# Fitting a minibinder to a helix-turn-helix protein

How do you cover a greasy patch that has charges all around it? On this DNA-binding helix-turn-helix protein, the site mixes aromatic and aliphatic side chains with lysines, aspartates and an arginine. Burying nonpolar surface is usually favorable, but taking water away from a charge is costly unless a new partner replaces it. A binder has to manage both.

The target sequence: MKQEKLDALKVELFKKKISYKKLAFYIGVSVNTINKRMNGRGEFDCAEATLISDLLGLDVNKRVEFFLSK

The starting design, a 77-residue minibinder: SEEERRRRAEIAAMTPRELENYRRTLKRVISTREREQRAQGRGGSEIFPNGDGEFMAEVAERLPILKRTLELVEAAQ

The two are predicted to dock like this:
Amino acid sequence: MKQEKLDALKVELFKKKISYKKLAFYIGVSVNTINKRMNGRGEFDCAEATLISDLLGLDVNKRVEFFLSK
Amino acid sequence: SEEERRRRAEIAAMTPRELENYRRTLKRVISTREREQRAQGRGGSEIFPNGDGEFMAEVAERLPILKRTLELVEAAQ
């Protein structure tokens, strides 16, 4: 994921008051994994992206923008 | 409902491999949630002790949605 998209995702998490600990718990990964993803190491898979989109209430357009754009 | 229609569309867009991974992820997440709920019934959760009751209530409220989603995923396989 490009850094601009990661920064936008961090803004959404901040707006919703979702810490990395809360995010990790919600999508079933470690906090370490979240830290890696947010620093551009590895990528959220389809299941993780879907769960994040549900947590943040992202519509289809934002989900595509954050997770599915090339 | 609109929520369920959206869920079905998301599932339909997945490859078989993605769908199987989603099923396994949902089972893991649901199992973790149920274990947390049993722990709360025995004396409370220690995962989010500070003022996170709103988050945990929202998590518990979403558990039936996850279970319904798992049913839809399994039906699509």

All structures and binding effects described here are computed, and none has been measured. Each step makes one or two mutations in the parent, meaning the best binder so far, and compares the result with it.

## Step 1: Asn21Asp + Glu36Lys

In the binder's second helix, Asn21 hydrogen-bonds to target Asp45, and Glu36 rests against target Phe25. Changing both is predicted to diminish binding, so the parent stays.

Asp21 only grazes target Ala47, Lys36 finds no lasting partner, and binder Phe55 loses touch with target Phe25. Replacing a hydrogen-bond donor with a negative charge near an aspartate is a plausible cost, though either mutation could be responsible.

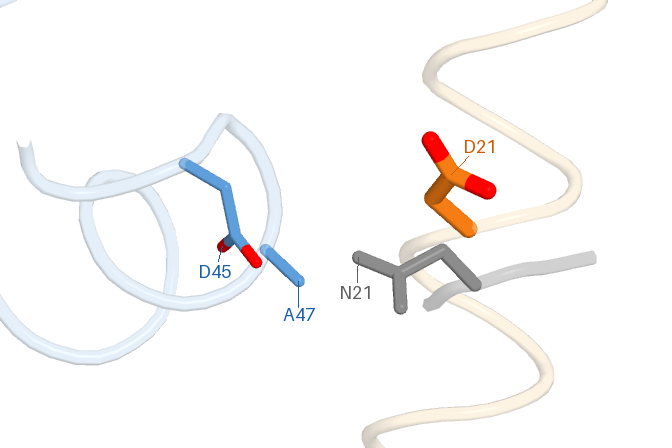
Asn21Asp beside target Asp45 and Ala47, with the old side chain in gray, the new one in orange and target residues in blue. Each close-up shows one of several predicted models, with close polar atoms joined by dashes; the text counts only contacts that most of the models share.

## Step 2: Met14Gln + Arg28Val

Met14, in a binder loop, lies against target Cys46, while Arg28 in the second helix hydrogen-bonds to the backbone of target Gly28. The double mutant ranks worse and is dropped.

Neither new residue holds a steady contact. Glutamine is probably too polar to stand in for methionine, and valine's short side chain cannot donate a hydrogen bond.

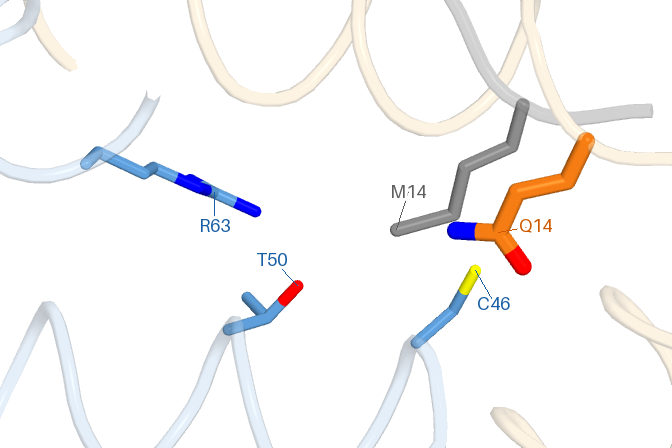
Met14Gln with target Cys46, Thr50 and Arg63.

## Step 3: Tyr22Trp

The binder's Tyr22, in the second helix, covers target Ala47 and Thr50. With tryptophan there, the design ranks about the same, and the parent is retained.

The larger ring covers the same residues. Elsewhere, binder Arg28 settles against target Gly28 while binder Met14 leaves target Cys46. Tyrosine seems to supply all the aromatic surface this spot can use.

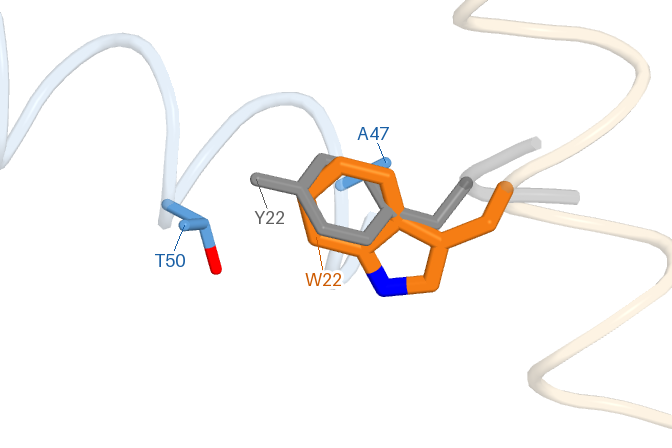
Tyr22Trp with target Ala47 and Thr50.

## Step 4: Glu10Trp + Ile47Leu

Glu10, in the binder's first helix, forms a salt bridge with target Arg63 but sits near the like charge of target Asp54. Binder loop residue Ile47 touches target Phe25 and hydrogen-bonds through its backbone to target Lys21. Together the mutations are predicted to boost binding, and this design becomes the parent.

Trp10 spreads across target Thr50, Ser53, Asp54 and Arg63. Leu47 keeps isoleucine's contacts, although binder Met56 comes off target Phe25. Trading charge repulsion for broad packing is the likelier source of the gain, but this step does not separate the mutations.

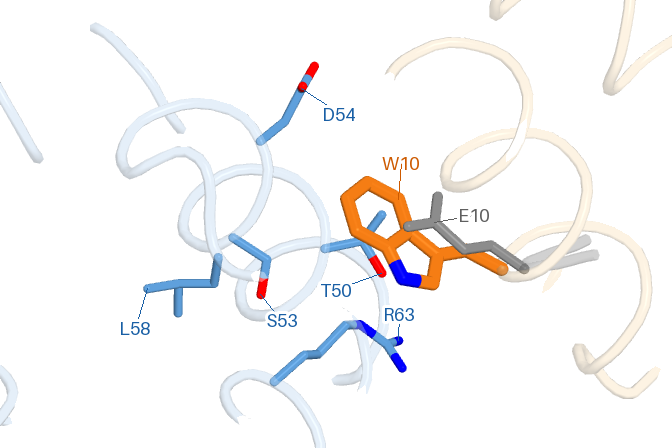
Glu10Trp with target Thr50, Ser53, Asp54 and Arg63.

## Step 5: Arg33Tyr + Arg62Asp

Arg33, in the binder's second helix, lies on target Phe25 and Tyr26 and hydrogen-bonds to the latter's backbone. Arg62, in the third helix, touches the same tyrosine and bonds to the backbone of target Asp54. This variant is predicted to bind far worse and is discarded.

It cannot be placed reliably on the target, so its contacts are unknown. Aspartate near target Asp54 may be repelled, and a rigid tyrosine may not fit where arginine did.

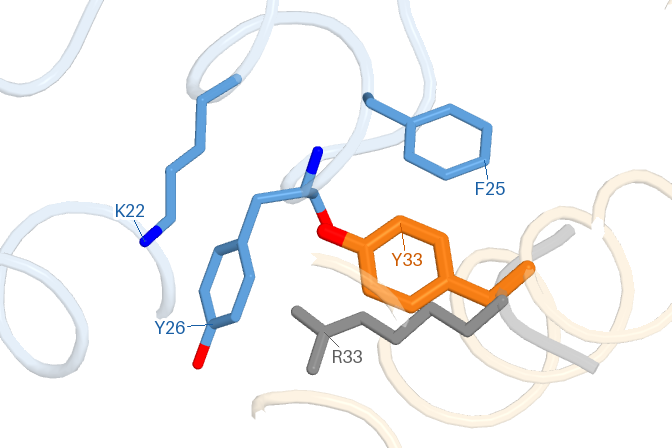
Arg33Tyr with target Lys22, Phe25 and Tyr26.

## Step 6: Trp10Lys

The parent's Trp10 spans target Thr50, Ser53, Asp54 and Arg63. Lysine in its place is predicted to diminish binding, so tryptophan stays.

Lys10 merely brushes target Thr50. Binder Arg7 loses its salt bridge to target Asp54, and binder Met14 and Glu18 leave target Cys46, although the third helix gains some packing. This single mutation shows that position 10 matters in the model, probably because a broad ring fills space that a flexible chain cannot.

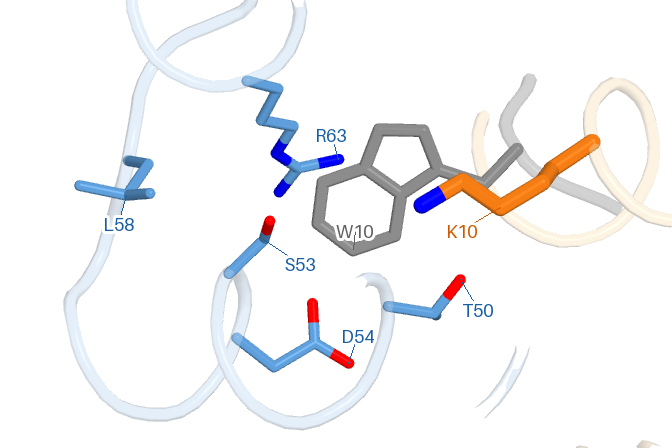
Trp10Lys with target Thr50, Ser53, Asp54 and Arg63.

## Step 7: Met14Phe + Thr25Tyr

Binder Met14 now touches target Cys46 and Thr50, and Thr25, in the second helix, sits against target Ala47. With aromatic rings at both positions, the design ranks far worse and is set aside.

Phe14 has no stable contact. Tyr25 reaches target Ile27, Ala47, Glu48 and Leu51 and bonds to the Ile27 backbone, but binder Asn21 and Val29 lose their holds on target Asp45 and Ile27. The tyrosine may act as a wedge, gaining contacts at its neighbors' expense.

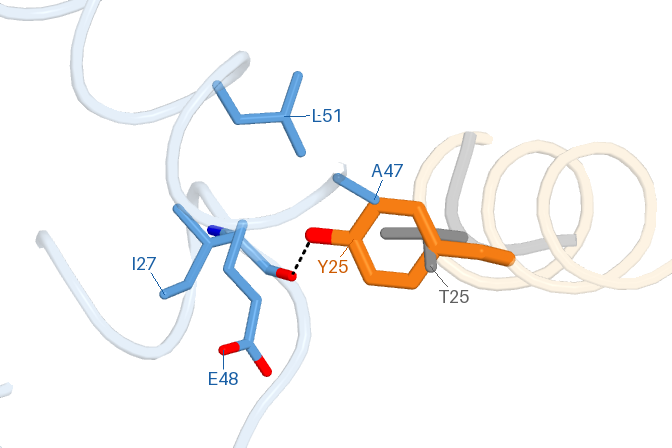
Thr25Tyr with target Ile27, Ala47, Glu48 and Leu51.

## Step 8: Glu18Ile + Thr25Trp

Along the binder's second helix, Glu18 leans on target Cys46 and Thr25 on target Ala47. These mutations are predicted to diminish binding sharply, and neither is kept.

No dependable bound arrangement emerges. Crowding at position 25 would fit both this result and the previous one, though Glu18Ile may contribute.

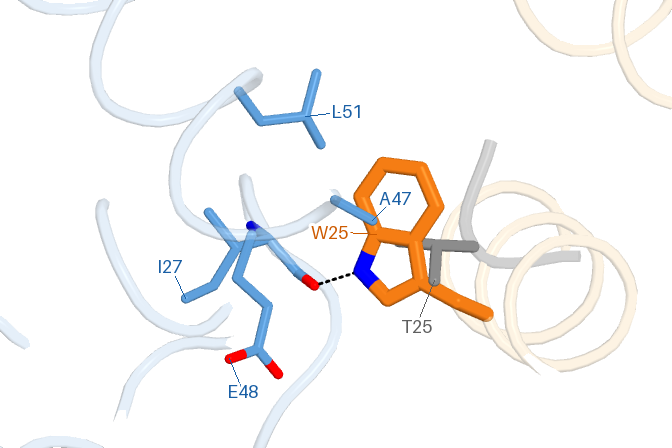
Thr25Trp with target Ile27, Ala47, Glu48 and Leu51.

## Step 9: Arg28Thr + Phe55Gln

Binder Arg28 bonds to the backbone of target Gly28, and Phe55, in the third helix, nestles against target Lys22 and Phe25. The variant ranks far worse, leaving the parent in place.

Its position on the target is too uncertain to read contacts from. Threonine presumably lacks arginine's reach, while glutamine removes a nonpolar face from the target's aromatic patch.

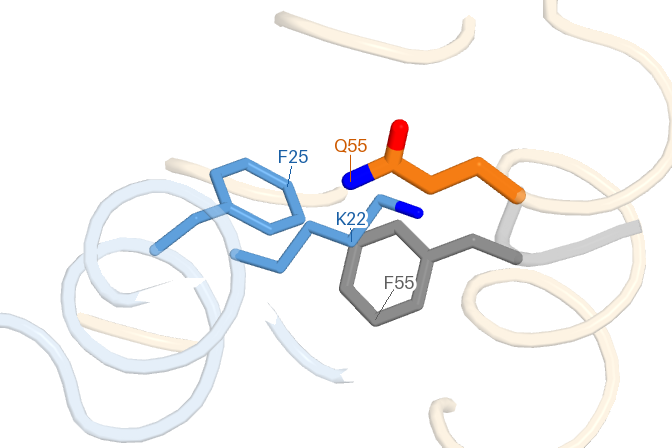
Phe55Gln, overlaid on the parent's pose, with target Lys22 and Phe25.

## Step 10: Thr25Tyr + Phe55Tyr

In the parent, Thr25 meets target Ala47, and Phe55 meets target Lys22 and Phe25. The design with tyrosine at both is predicted to bind far worse and is rejected.

Again the model cannot settle on a complex. Every large ring tried at position 25 accompanies a steep drop, which suggests limited room, although none is tested alone.

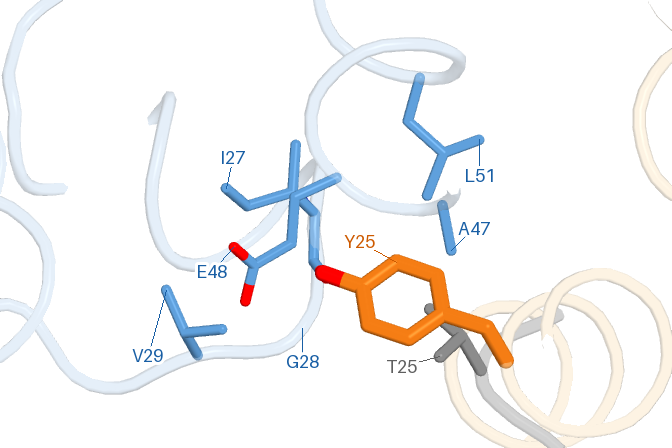
Thr25Tyr with target Ile27, Gly28, Val29, Ala47, Glu48 and Leu51.

## Step 11: Trp10Tyr + Asn21Gly

Binder Trp10 covers target Thr50, Ser53, Asp54 and Arg63, while Asn21 bonds to target Asp45. The pair of mutations ranks worse and is not carried forward.

Tyr10 touches target Thr50, Val60 and Arg63 but misses Ser53 and Asp54, and Gly21 hardly reaches target Ala47. Binder Val59 replaces Arg62 against target Tyr26. The smaller ring may fit less well, and glycine tends to destabilize helices.

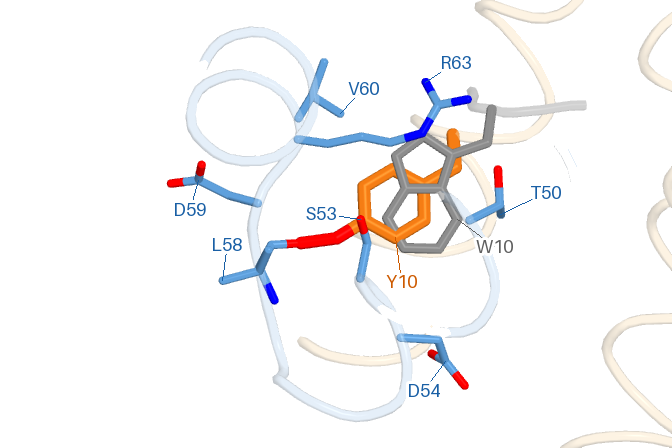
Trp10Tyr with target Thr50, Ser53, Asp54, Val60 and Arg63.

## Step 12: Val29Ser

Val29, in the binder's second helix, makes a nonpolar contact with target Ile27. The serine variant is predicted to bind worse, so valine remains.

Ser29 hydrogen-bonds to the backbone of target Tyr26, and binder Arg62 shifts from that tyrosine to target Leu55. The new bond apparently does not repay the lost packing, perhaps because the hydroxyl already bonds well to water.

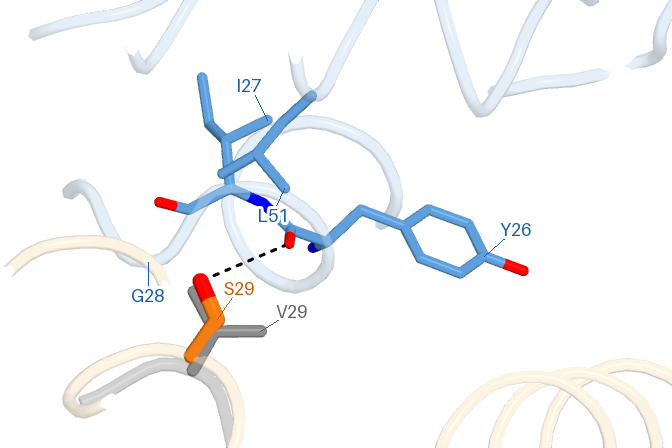
Val29Ser with target Tyr26, Ile27, Gly28 and Leu51.

## Step 13: Asp52Gln

From a binder loop, Asp52 forms a salt bridge with target Lys22. Glutamine leaves predicted binding about unchanged and is not adopted.

Gln52 only skims the lysine, and binder Arg62 slips off target Tyr26. The salt bridge seems to be worth little, as is common when water competes for the charges.

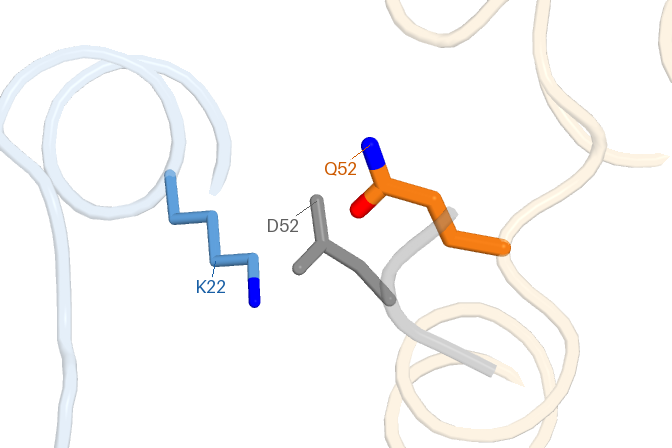
Asp52Gln with target Lys22.

## Step 14: Arg33Leu

Binder Arg33 lies across target Phe25 and Tyr26, bonding to the tyrosine's backbone. Leucine here is predicted to boost binding, giving a new parent.

Leu33 rests on target Phe25 without that hydrogen bond. Binder Glu58 takes over from Asp52 in the salt bridge to target Lys22, binder Arg62 gains target Leu55, and binder Val59 draws back from Phe25. Leucine probably covers the aromatic patch without the cost of partly burying a charge, though the rearrangements may also help.

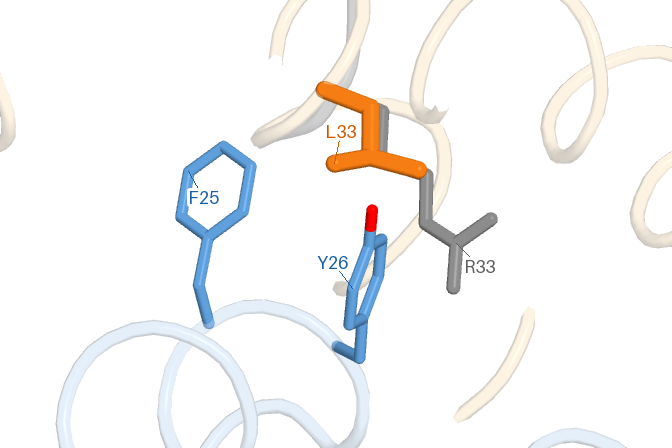
Arg33Leu with target Phe25 and Tyr26.

## Step 15: Glu3Gln + Val59Ile

Glu3, in the binder's first helix, has no consistent target contact, and Val59, in the third, only grazes target Phe25 and Tyr26. The double mutant ranks better and becomes the parent.

Gln3 hydrogen-bonds to target Asp54, and Ile59 reaches target Phe25 as binder Leu47 leaves it. Binder Arg6 moves its hydrogen bond from the backbone of target Leu58 to that of Gly57. Removing a charge near an aspartate and lengthening a nonpolar side chain could each help, so the credit cannot be divided.

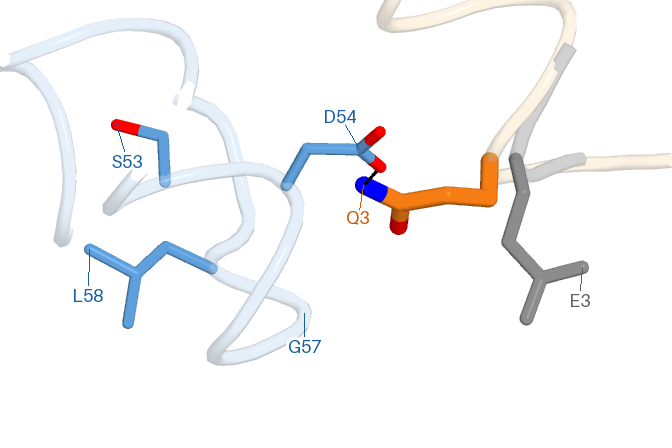
Glu3Gln with target Ser53, Asp54, Gly57 and Leu58.

## Step 16: Glu58Tyr

Glu58, in the binder's third helix, pairs with the charge of target Lys22 and hydrogen-bonds to target Tyr26. Tyrosine is predicted to diminish binding, and glutamate is kept.

Tyr58 turns to target Leu55, touching it and bonding to its backbone, while binder Arg62 loses that leucine. Binder Leu47 shifts its packing from target Lys21 to Phe25. The ring seems to sacrifice useful polar contacts for surface a neighbor already covers.

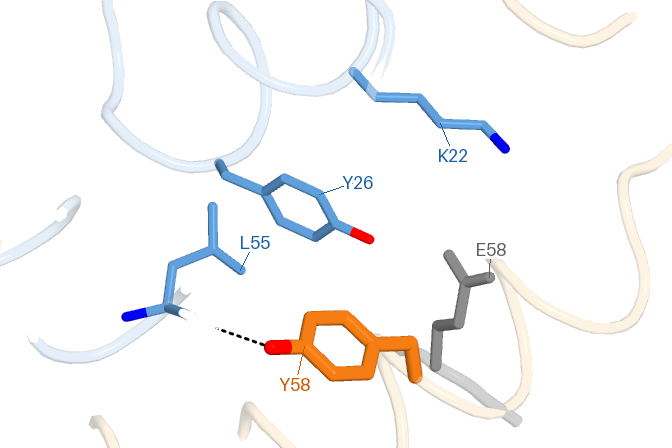
Glu58Tyr with target Lys22, Tyr26 and Leu55.

## Step 17: Trp10Glu + Glu58Ile

Binder Trp10 lies over target Thr50, Ser53, Asp54 and Arg63, and Glu58 engages target Lys22 and Tyr26. The variant is predicted to bind worse, so the parent stands.

Glu10 regains its salt bridge with target Arg63, but binder Gln3 and Arg6 lose their contacts with target Asp54, Gly57 and Asp59. Ile58 scarcely meets target Ile18 and Leu55, and binder Asp52 returns to target Lys22. A loosened first helix and the missing glutamate at 58 could both contribute.

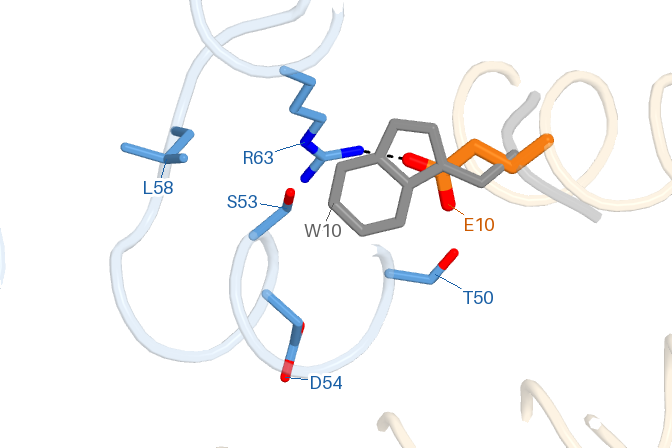
Trp10Glu with target Thr50, Ser53, Asp54 and Arg63.

## What this target wants from a binder

The best design comes from step 15 and carries Glu3Gln + Glu10Trp + Arg33Leu + Ile47Leu + Val59Ile. It ranks far better than the start, and its interface is predicted with confidence.

Its sequence: SEQERRRRAWIAAMTPRELENYRRTLKRVISTLEREQRAQGRGGSELFPNGDGEFMAEIAERLPILKRTLELVEAAQ

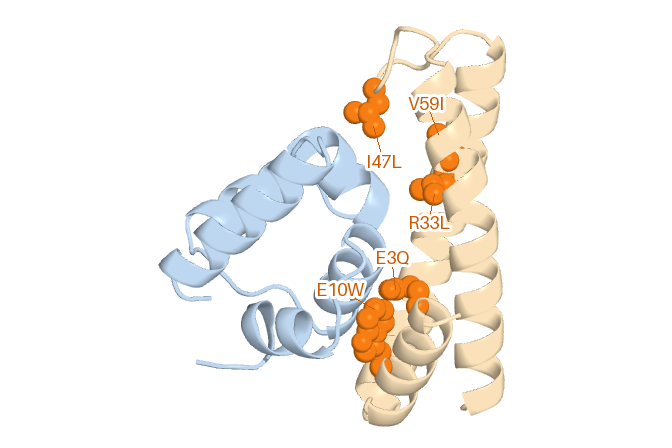
The final complex, with the target in pale blue, the binder in pale orange and side chains that differ from the start as orange spheres.

The predictions favor nonpolar cover for target Phe25, Tyr26 and Ile27, supplied by binder Val29, Leu33, Phe48, Phe55 and Ile59. Single mutations support valine over serine at 29 and leucine over arginine at 33. Around target Thr50, they favor a broad tryptophan at binder position 10 and accept either tyrosine or tryptophan at 22. Flexible Met14 and compact Thr25 complete that face of the binder, though their evidence comes from paired mutations.

At the charged rim, the favored design surrounds target Asp54 with neutral or positive partners in Gln3, Arg7 and Arg62. It also offers Glu58 to target Lys22 and Tyr26, and a long hydrogen-bond donor, Arg28, to the backbone of target Gly28.

The predictions argue against large rings at binder position 25, acidic side chains facing target Asp45 or Asp54, and trading snug nonpolar packing for a hydrogen bond.